The surface that the binder covers is helical, a mixture of polar and charged side chains with aliphatic ones and a tyrosine. It belongs to a WXG100 family type VII secretion target from an unclassified Pseudogymnoascus, and the sequence used may be a single domain of that protein. The binder is a 120-residue nanobody. All structures and outcomes here come from computational prediction, and binding has not been measured.

Target sequence: MHFTKTLAVLALSLLAIAAPTPSDTDMTKLASSVSVNTATLRDLQQRLYDAQGQITVILENVIGTSNAVVGQWSGAAAESFKNTLNQYQSDQTRAIEDLVVLAKAVGESADSYKNEESANREIWG

Starting nanobody sequence: QVQLVESGGGLVQPGGSLRLSCAASGFTLNRLIMSWVRQAPGEGFEWVSSILSSGSTEDGDSAKGRFTTSRDDAKNTLYLQMSNLQPEDTGVYYCATGWAVYPPRRPGSWGQGTQVTVSS

This is the structural model for those sequences.
């Protein structure tokens, strides 16, 4: 049960609890992130896309696990669970799509900062 | 369990058309972003298109003007209508959950893929 949360904070949005590190690593990265340029905007875009992907996986797991149980469950509690699950799915879908909108806006800003490169084709590799 | 099964690939001549299907189970397809991704022989993955929960579509550069993404909510099935196919479109086509753009890792669920070969 060691602190995998500490390592995850370096890459993810859970920085309200950012581990206080005594060394240069996190502070150097934070300083880089404050600068607004093509590189920092592309890094932000990547992180937003990663976040939407992770939330998508979480949503799939919740729905899949819940559907397996709901198929064998009846009564008022089961109906209440189904209704709340449906609302949760709607909320998470909206959050996922908002992250895509944010990532695209950031990417457009990065394109404005740097127009020298060939048009980047979106590639999964 | 989330599952995606692609079909509809095949051999077609340049200029031809194909319609790919992706049957989804374990979730309601129109409640997620869905994407088409392809991999040409010896190449990395390329995003083809995505459809949002609203039904709005976004196309990658290679798909604009030639491919149309749609879905049939009653059948829980995603479609890719491809027209004016060229040899460069040859590859394995996958459907996937989520916005499948820019991460080298592939979060989300993927199908097994369907082969599209464009040659004379």
């Amino acid at each position: 049960m060691h602190f995998t949360k500490t390592l995850a904070v370096l890459a993810l949005s859970l920085l309200a609890i950012a581990a206080p590190t005594p060394s240069d690593t996190d502070m150097t990265k934070l300083a880089s992130s404050v600068s607004v340029n093509t590189a920092t905007l592309r890094d932000l875009q990547q992180r937003l896309y990663d976040a939407q992907g992770q939330i998508t996986v979480i949503l799939e797991n919740v729905i899949g696990t819940s559907n397996a149980v709901v198929g064998q469950w009846s009564g008022a509690a089961a109906e209440s669970f189904k209704n709340t699950l449906n609302q949760y799915q709607s909320d998470q879908t909206r959050a996922i799509e908002d992250l895509v909108v944010l990532a695209k806006a950031v990417g457009e800003s990065a394109d404005s900062y740097k127009n020298e490169e060939s048009a980047n084709r979106e590639i999964w590799g | 369990q989330v599952q995606l099964v692609e079909s509809g690939g095949g051999l077609v001549q340049p200029g031809g058309s194909l319609r790919l299907s992706c049957a989804a189970s374990g979730f309601t397809l129109n409640r997620l972003i869905m994407s088409w991704v392809r991999q040409a022989p010896g190449e990395g993955f390329e995003w083809v298109s995505s459809i949002l929960s609203s039904g709005s579509t976004e196309d990658g550069d290679s798909a604009k003007g030639r491919f149309t993404t749609s879905r049939d909510d009653a059948k829980n099935t995603l479609y890719l209508q491809m027209s004016n196919l060229q040899p460069e479109d040859t590859g394995v086509y996958y459907c996937a959950t989520g916005w499948a753009v820019y991460p080298p890792r592939r979060p989300g669920s993927w199908g097994q893929g369907t082969q599209v070969t464009v040659s004379s």

Numbering is sequential along each chain and follows no antibody scheme. At the start, the binder's CDR1 meets the target around Thr93 and Ile96, CDR2 reaches Glu97 and Lys104, and CDR3 lies against Tyr49, Gln52 and Glu60. Each mutant is built from the running best and compared with it.

With tyrosine in place of Leu52 and aspartate in place of Glu58, both in CDR2, the modelled interface improves. The leucine only grazes the target's Glu97, whereas the tyrosine rests against Glu97 and Val100, and the shorter acid keeps the salt bridge to the target's Lys104. The pose shifts, and the binder's Ile33 also reaches Val100. Closer packing may explain the gain, though neither replacement can be credited alone. Both are carried forward.

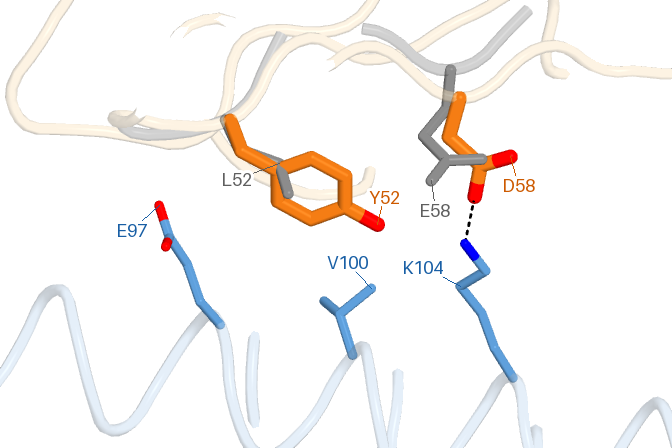
Tyrosine in place of Leu52 and aspartate in place of Glu58, with old side chains gray, new ones orange, and the target's Glu97, Val100 and Lys104 blue. Here and below, any dashes link polar atoms that lie close in one sampled model; only those that persist from model to model count as bonds in the text.

Valine in place of Ile33, in CDR1, makes the modelled interface deteriorate. Isoleucine lies against the target's Ile96, Glu97 and Val100, but valine, a carbon smaller, retains only Glu97. It seems too short to cover the hydrophobic pair, and isoleucine stays.

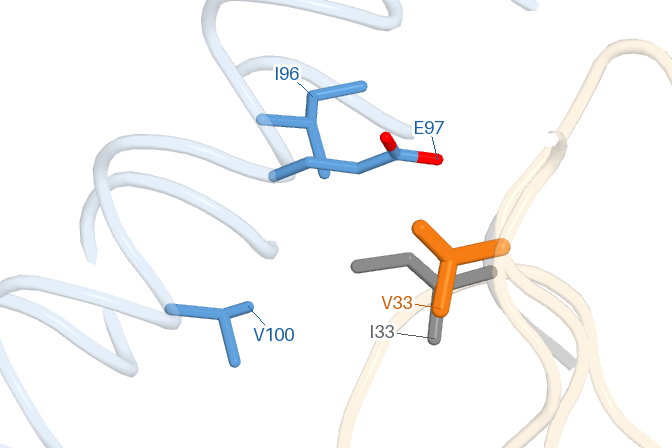
Valine in place of Ile33, with the target's Ile96, Glu97 and Val100.

When glycine stands in place of Ser53, in CDR2, the modelled interface deteriorates. Serine hydrogen-bonds to the target's Glu97 through both backbone and side chain, and glycine keeps only the backbone bond. The binder's Arg31 also loses its bond to the backbone of the target's Asn86. Removing a hydroxyl donor for Glu97, with nothing to substitute for it, is a likely cost, and the replacement is dropped.

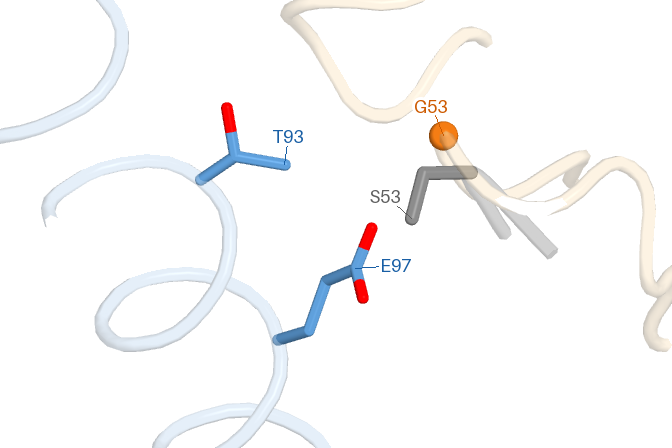
Glycine in place of Ser53, with the target's Thr93 and Glu97.

Aspartate in place of Ser53 causes the modelled interface to deteriorate sharply. No reliable pose emerges, so there are no new contacts to examine. A carboxylate where the hydroxyl bonded to the target's Glu97 would presumably repel that acid. Serine is retained.

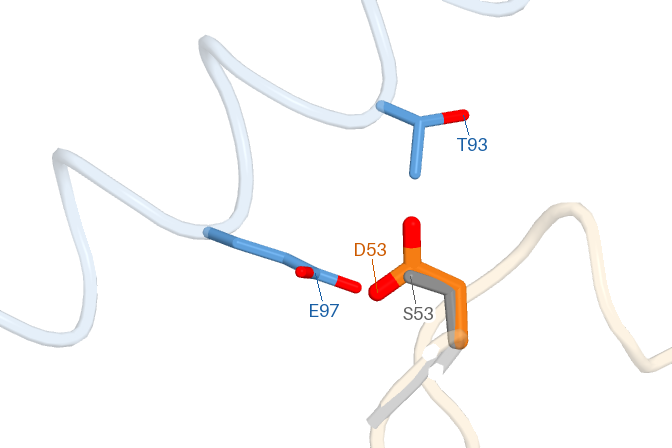
Aspartate in place of Ser53, laid onto the earlier pose, with the target's Thr93 and Glu97.

With tyrosine in place of Asp58, the modelled interface deteriorates greatly. The aspartate forms a salt bridge with the target's Lys104, while the mutant cannot be placed with confidence. Lost charge, added bulk or both could be responsible, and aspartate remains.

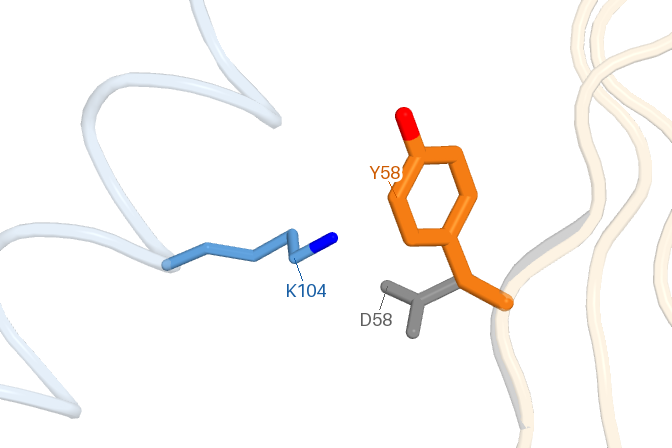
Tyrosine in place of Asp58, laid onto the earlier pose, with the target's Lys104.

Arginine in place of Tyr52 leads the modelled interface to deteriorate severely. The tyrosine lies against the target's Glu97 and Val100, and the mutant has no dependable pose. Although arginine could in principle pair with Glu97, its charged tip may be ill suited to Val100 and the nearby Lys104. The running best is unchanged.

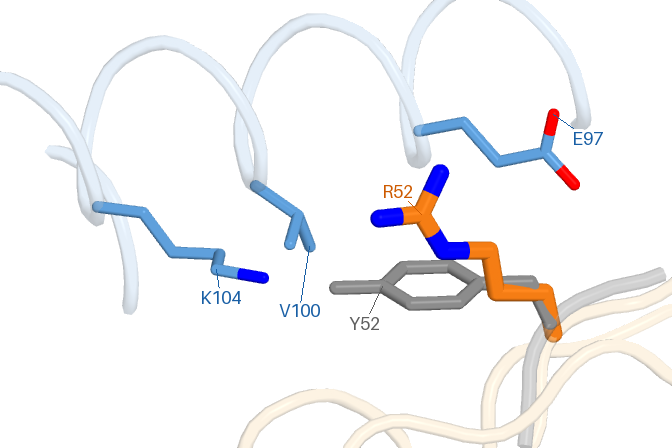
Arginine in place of Tyr52, with the target's Glu97, Val100 and Lys104.

Given glutamate in place of Gly98, in CDR3, the modelled interface deteriorates steeply. The glycine just brushes the target's Gln52 and Thr56, and the mutant's placement is uncertain. There may be no room for a side chain here, or the loop may need a backbone conformation that glycine adopts most easily. Glycine is kept.

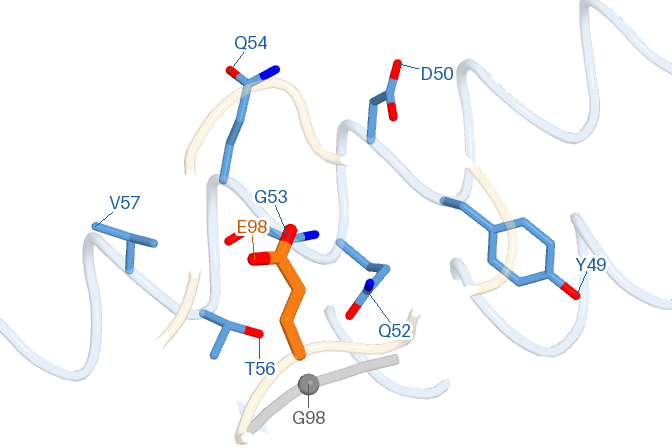
Glutamate in place of Gly98, laid onto the earlier pose, with target residues including Gln52, Gly53 and Thr56.

With tryptophan in place of Arg105, also in CDR3, the modelled interface deteriorates. Arginine makes only glancing contact with the target's Asp50, and tryptophan finds no lasting partner. Elsewhere, the binder's Ile33 leaves the target's Val100, and its Pro107 leaves the target's Gly53. The ring may unsettle the loop while removing a charge that complements Asp50, and it is not adopted.

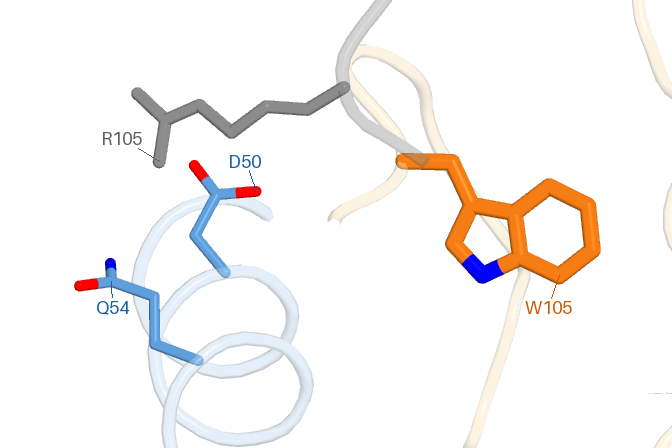
Tryptophan in place of Arg105, with the target's Asp50 and Gln54.

Tyrosine in place of Ile33 makes the modelled interface improve. The ring covers the same target residues, Ile96, Glu97 and Val100, and the changes in contact appear elsewhere. In CDR3, Ala100 meets the target's Tyr49, Tyr102 meets Gln45, and the backbone of Arg105 bonds to Asp50. In CDR1, Arg31 gives up the target's Asn86 and Leu32 gives up Leu59. The larger side chain may fill the space better and reseat the loops. This mutant becomes the running best.

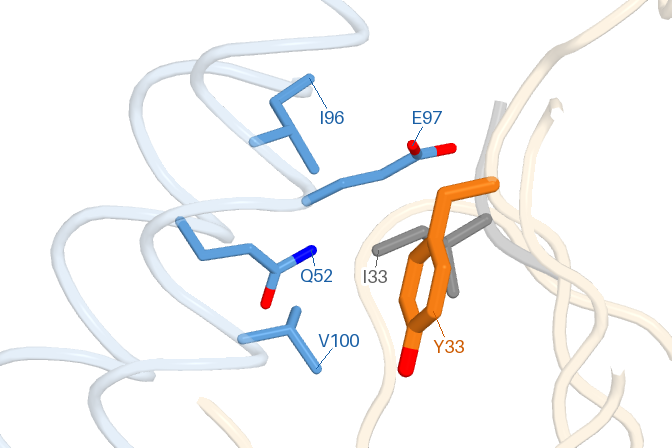
Tyrosine in place of Ile33, with the target's Gln52, Ile96, Glu97 and Val100.

With proline in place of Ser53, alanine in place of Gly98 and tyrosine in place of Trp99, the modelled interface deteriorates sharply. Beforehand, the serine bonds to the target's Glu97, the glycine skims Gln52, Gly53 and Thr56, and the tryptophan lightly touches Gln52. Afterwards there is no trustworthy pose. This mutant cannot show which replacement is responsible, and none is carried forward from it.

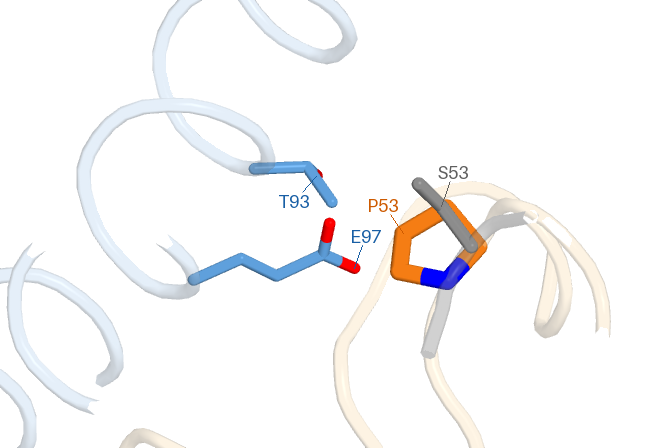
Proline in place of Ser53, laid onto the earlier pose, with the target's Thr93 and Glu97.

Phenylalanine in place of Tyr33, serine in place of Asp58 and alanine in place of Gly108 together make the modelled interface deteriorate greatly. The first removes a hydroxyl beside the target's Ile96, Glu97 and Val100, the second removes the charge paired with Lys104, and the third adds a methyl group where CDR3 passes Thr56, Val57 and Glu60. Any of these could matter, and without a reliable pose the cause stays open. The running best stands.

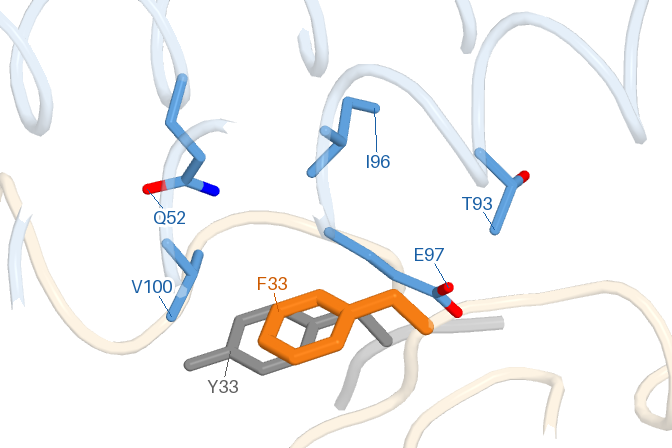
Phenylalanine in place of Tyr33, with the target's Gln52, Thr93, Ile96, Glu97 and Val100.

When threonine stands in place of Ala100, in CDR3, the modelled interface improves. Both residues lie against the target's Tyr49, so that contact alone does not explain the gain. Nearby, the binder's Trp99 gains a backbone hydrogen bond to the target's Gln52, Tyr102 reaches Arg42, and Pro103 trades a backbone bond to Gln46 for packing, while Arg105 lets go of Asp50. The branched side chain may adjust how the loop sits on the helix. Threonine is carried forward.

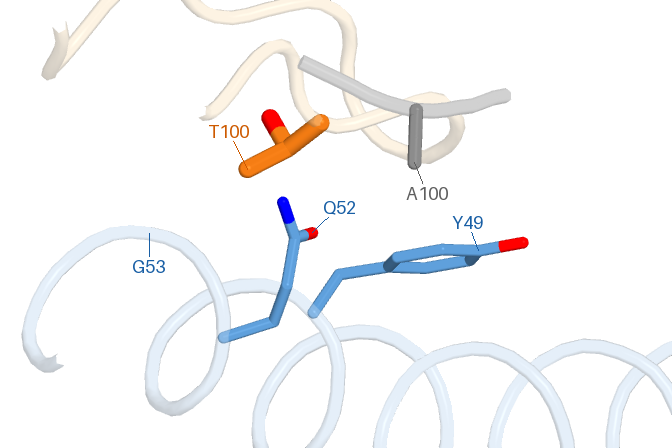
Threonine in place of Ala100, with the target's Tyr49, Gln52 and Gly53.

With leucine in place of Tyr52, proline in place of Ser53 and phenylalanine in place of Pro107, the modelled interface improves. Leucine keeps the packing against the target's Glu97 and Val100. Proline rests on the target's Thr93 and gives up the bonds to Glu97, but the binder's Ser54 takes them over, which may be why Ser53 is dispensable here. In CDR3, phenylalanine extends the old contact with the target's Gly53 to Asp50 and Gln54, plausibly because a glycine leaves room on the helix for a ring. The binder's Leu32 gains the target's Thr56, while Asp58 loses its salt bridge to Lys104. The gain belongs to the combination, which becomes the running best.

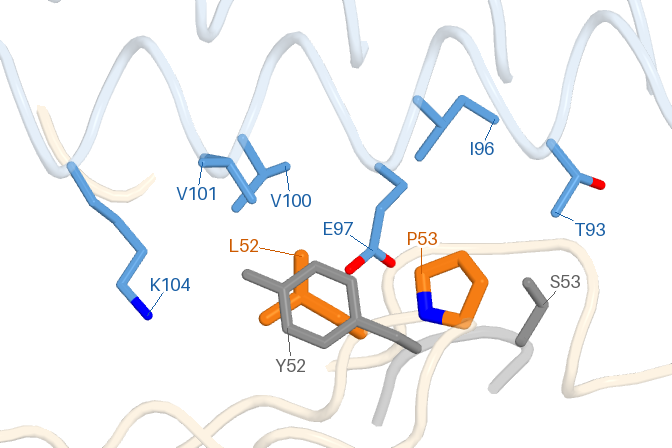
Leucine in place of Tyr52 and proline in place of Ser53, with target residues including Thr93, Glu97 and Val100.

Glutamate in place of Asp58 and phenylalanine in place of Tyr102 cause the modelled interface to deteriorate. The glutamate still touches the target's Lys104 and adds a hydrogen bond to Tyr49, but the phenylalanine meets Gln46 instead of Arg42, Gln45 and Tyr49. The binder's Pro103 loses Gln46, and Arg105 and Phe107 lose their salt bridge and packing, respectively, with the target's Asp50. New contacts from the binder's Pro53 to Ile96 and Ser109 to Glu60 apparently do not compensate. The two replacements cannot be separated, and both are discarded.

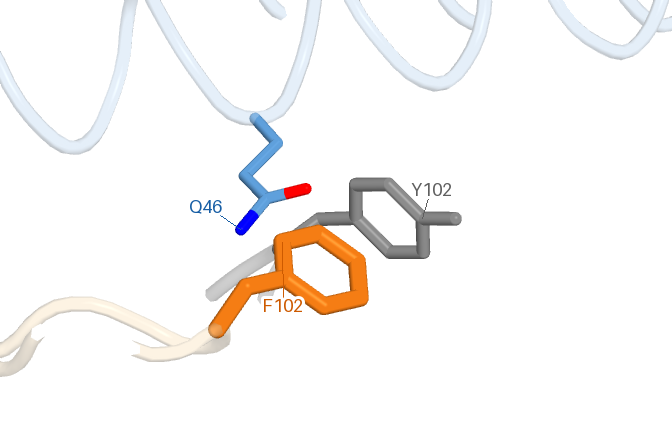
Phenylalanine in place of Tyr102, with the earlier binder laid onto the new pose beside the target's Gln46.

With alanine in place of Gly98 as the only replacement, the modelled interface deteriorates severely. The glycine sits lightly against the target's Gln52, Gly53 and Thr56, and adding just a methyl group leaves no credible pose. Taken with the glutamate result, this points to a constraint of space or backbone shape, and it may account for the earlier triple mutant containing this alanine. Glycine stays.

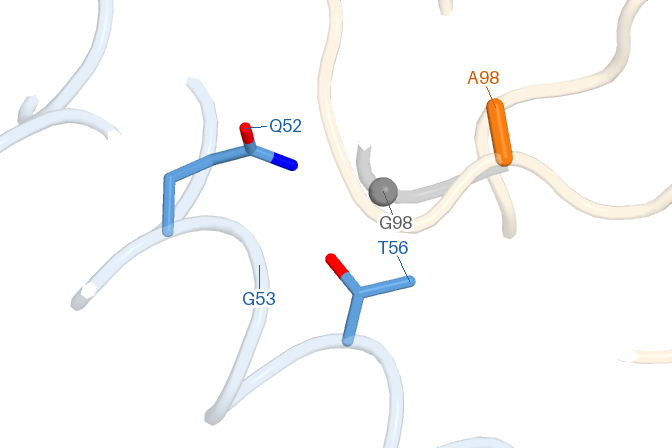
Alanine in place of Gly98, with the target's Gln52, Gly53 and Thr56.

The overall best design is therefore the mutant that introduced Phe107. It differs from the start by Tyr33, Pro53, Asp58, Thr100 and Phe107, and its modelled interface is greatly improved and confidently predicted.

Final nanobody sequence: QVQLVESGGGLVQPGGSLRLSCAASGFTLNRLYMSWVRQAPGEGFEWVSSILPSGSTDDGDSAKGRFTTSRDDAKNTLYLQMSNLQPEDTGVYYCATGWTVYPPRRFGSWGQGTQVTVSS

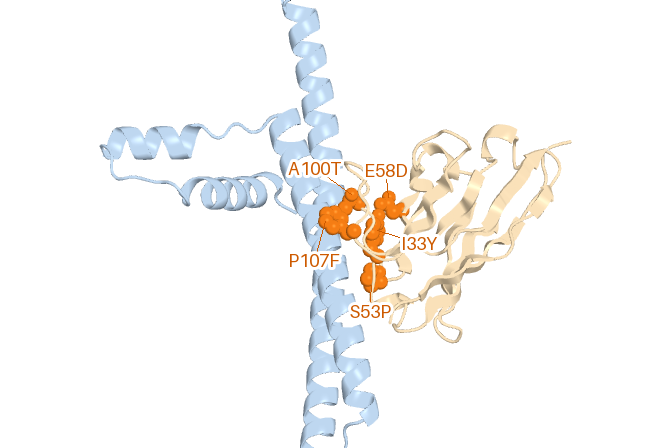
The whole final complex, with the target pale blue, the binder pale orange, and side chains that differ from the start as orange spheres.

Around the target's Ile96, Glu97 and Val100, the predictions favor large uncharged side chains, with tyrosine at binder position 33 and leucine or tyrosine at 52. They also favor a serine bonded to Glu97, supplied from position 53 or 54, and a short acid at 58 beside Lys104, although the salt bridge need not persist. Along the other helical stretch, they favor glycine at binder position 98, threonine at 100 against the target's Tyr49, and arginine at 105 near Asp50. Tyr102 against the target's Arg42 and Gln45 and Phe107 over Gly53 are also preferred, on the evidence of combined replacements only. The binder's Thr97 and Ser109 bond to the target's Glu60 in both the starting and final designs, but were never varied. The predictions argue against shrinking position 33, placing arginine at 52 or an acid at 53, putting a bulky ring at 58 or 105, and giving position 98 even a small side chain.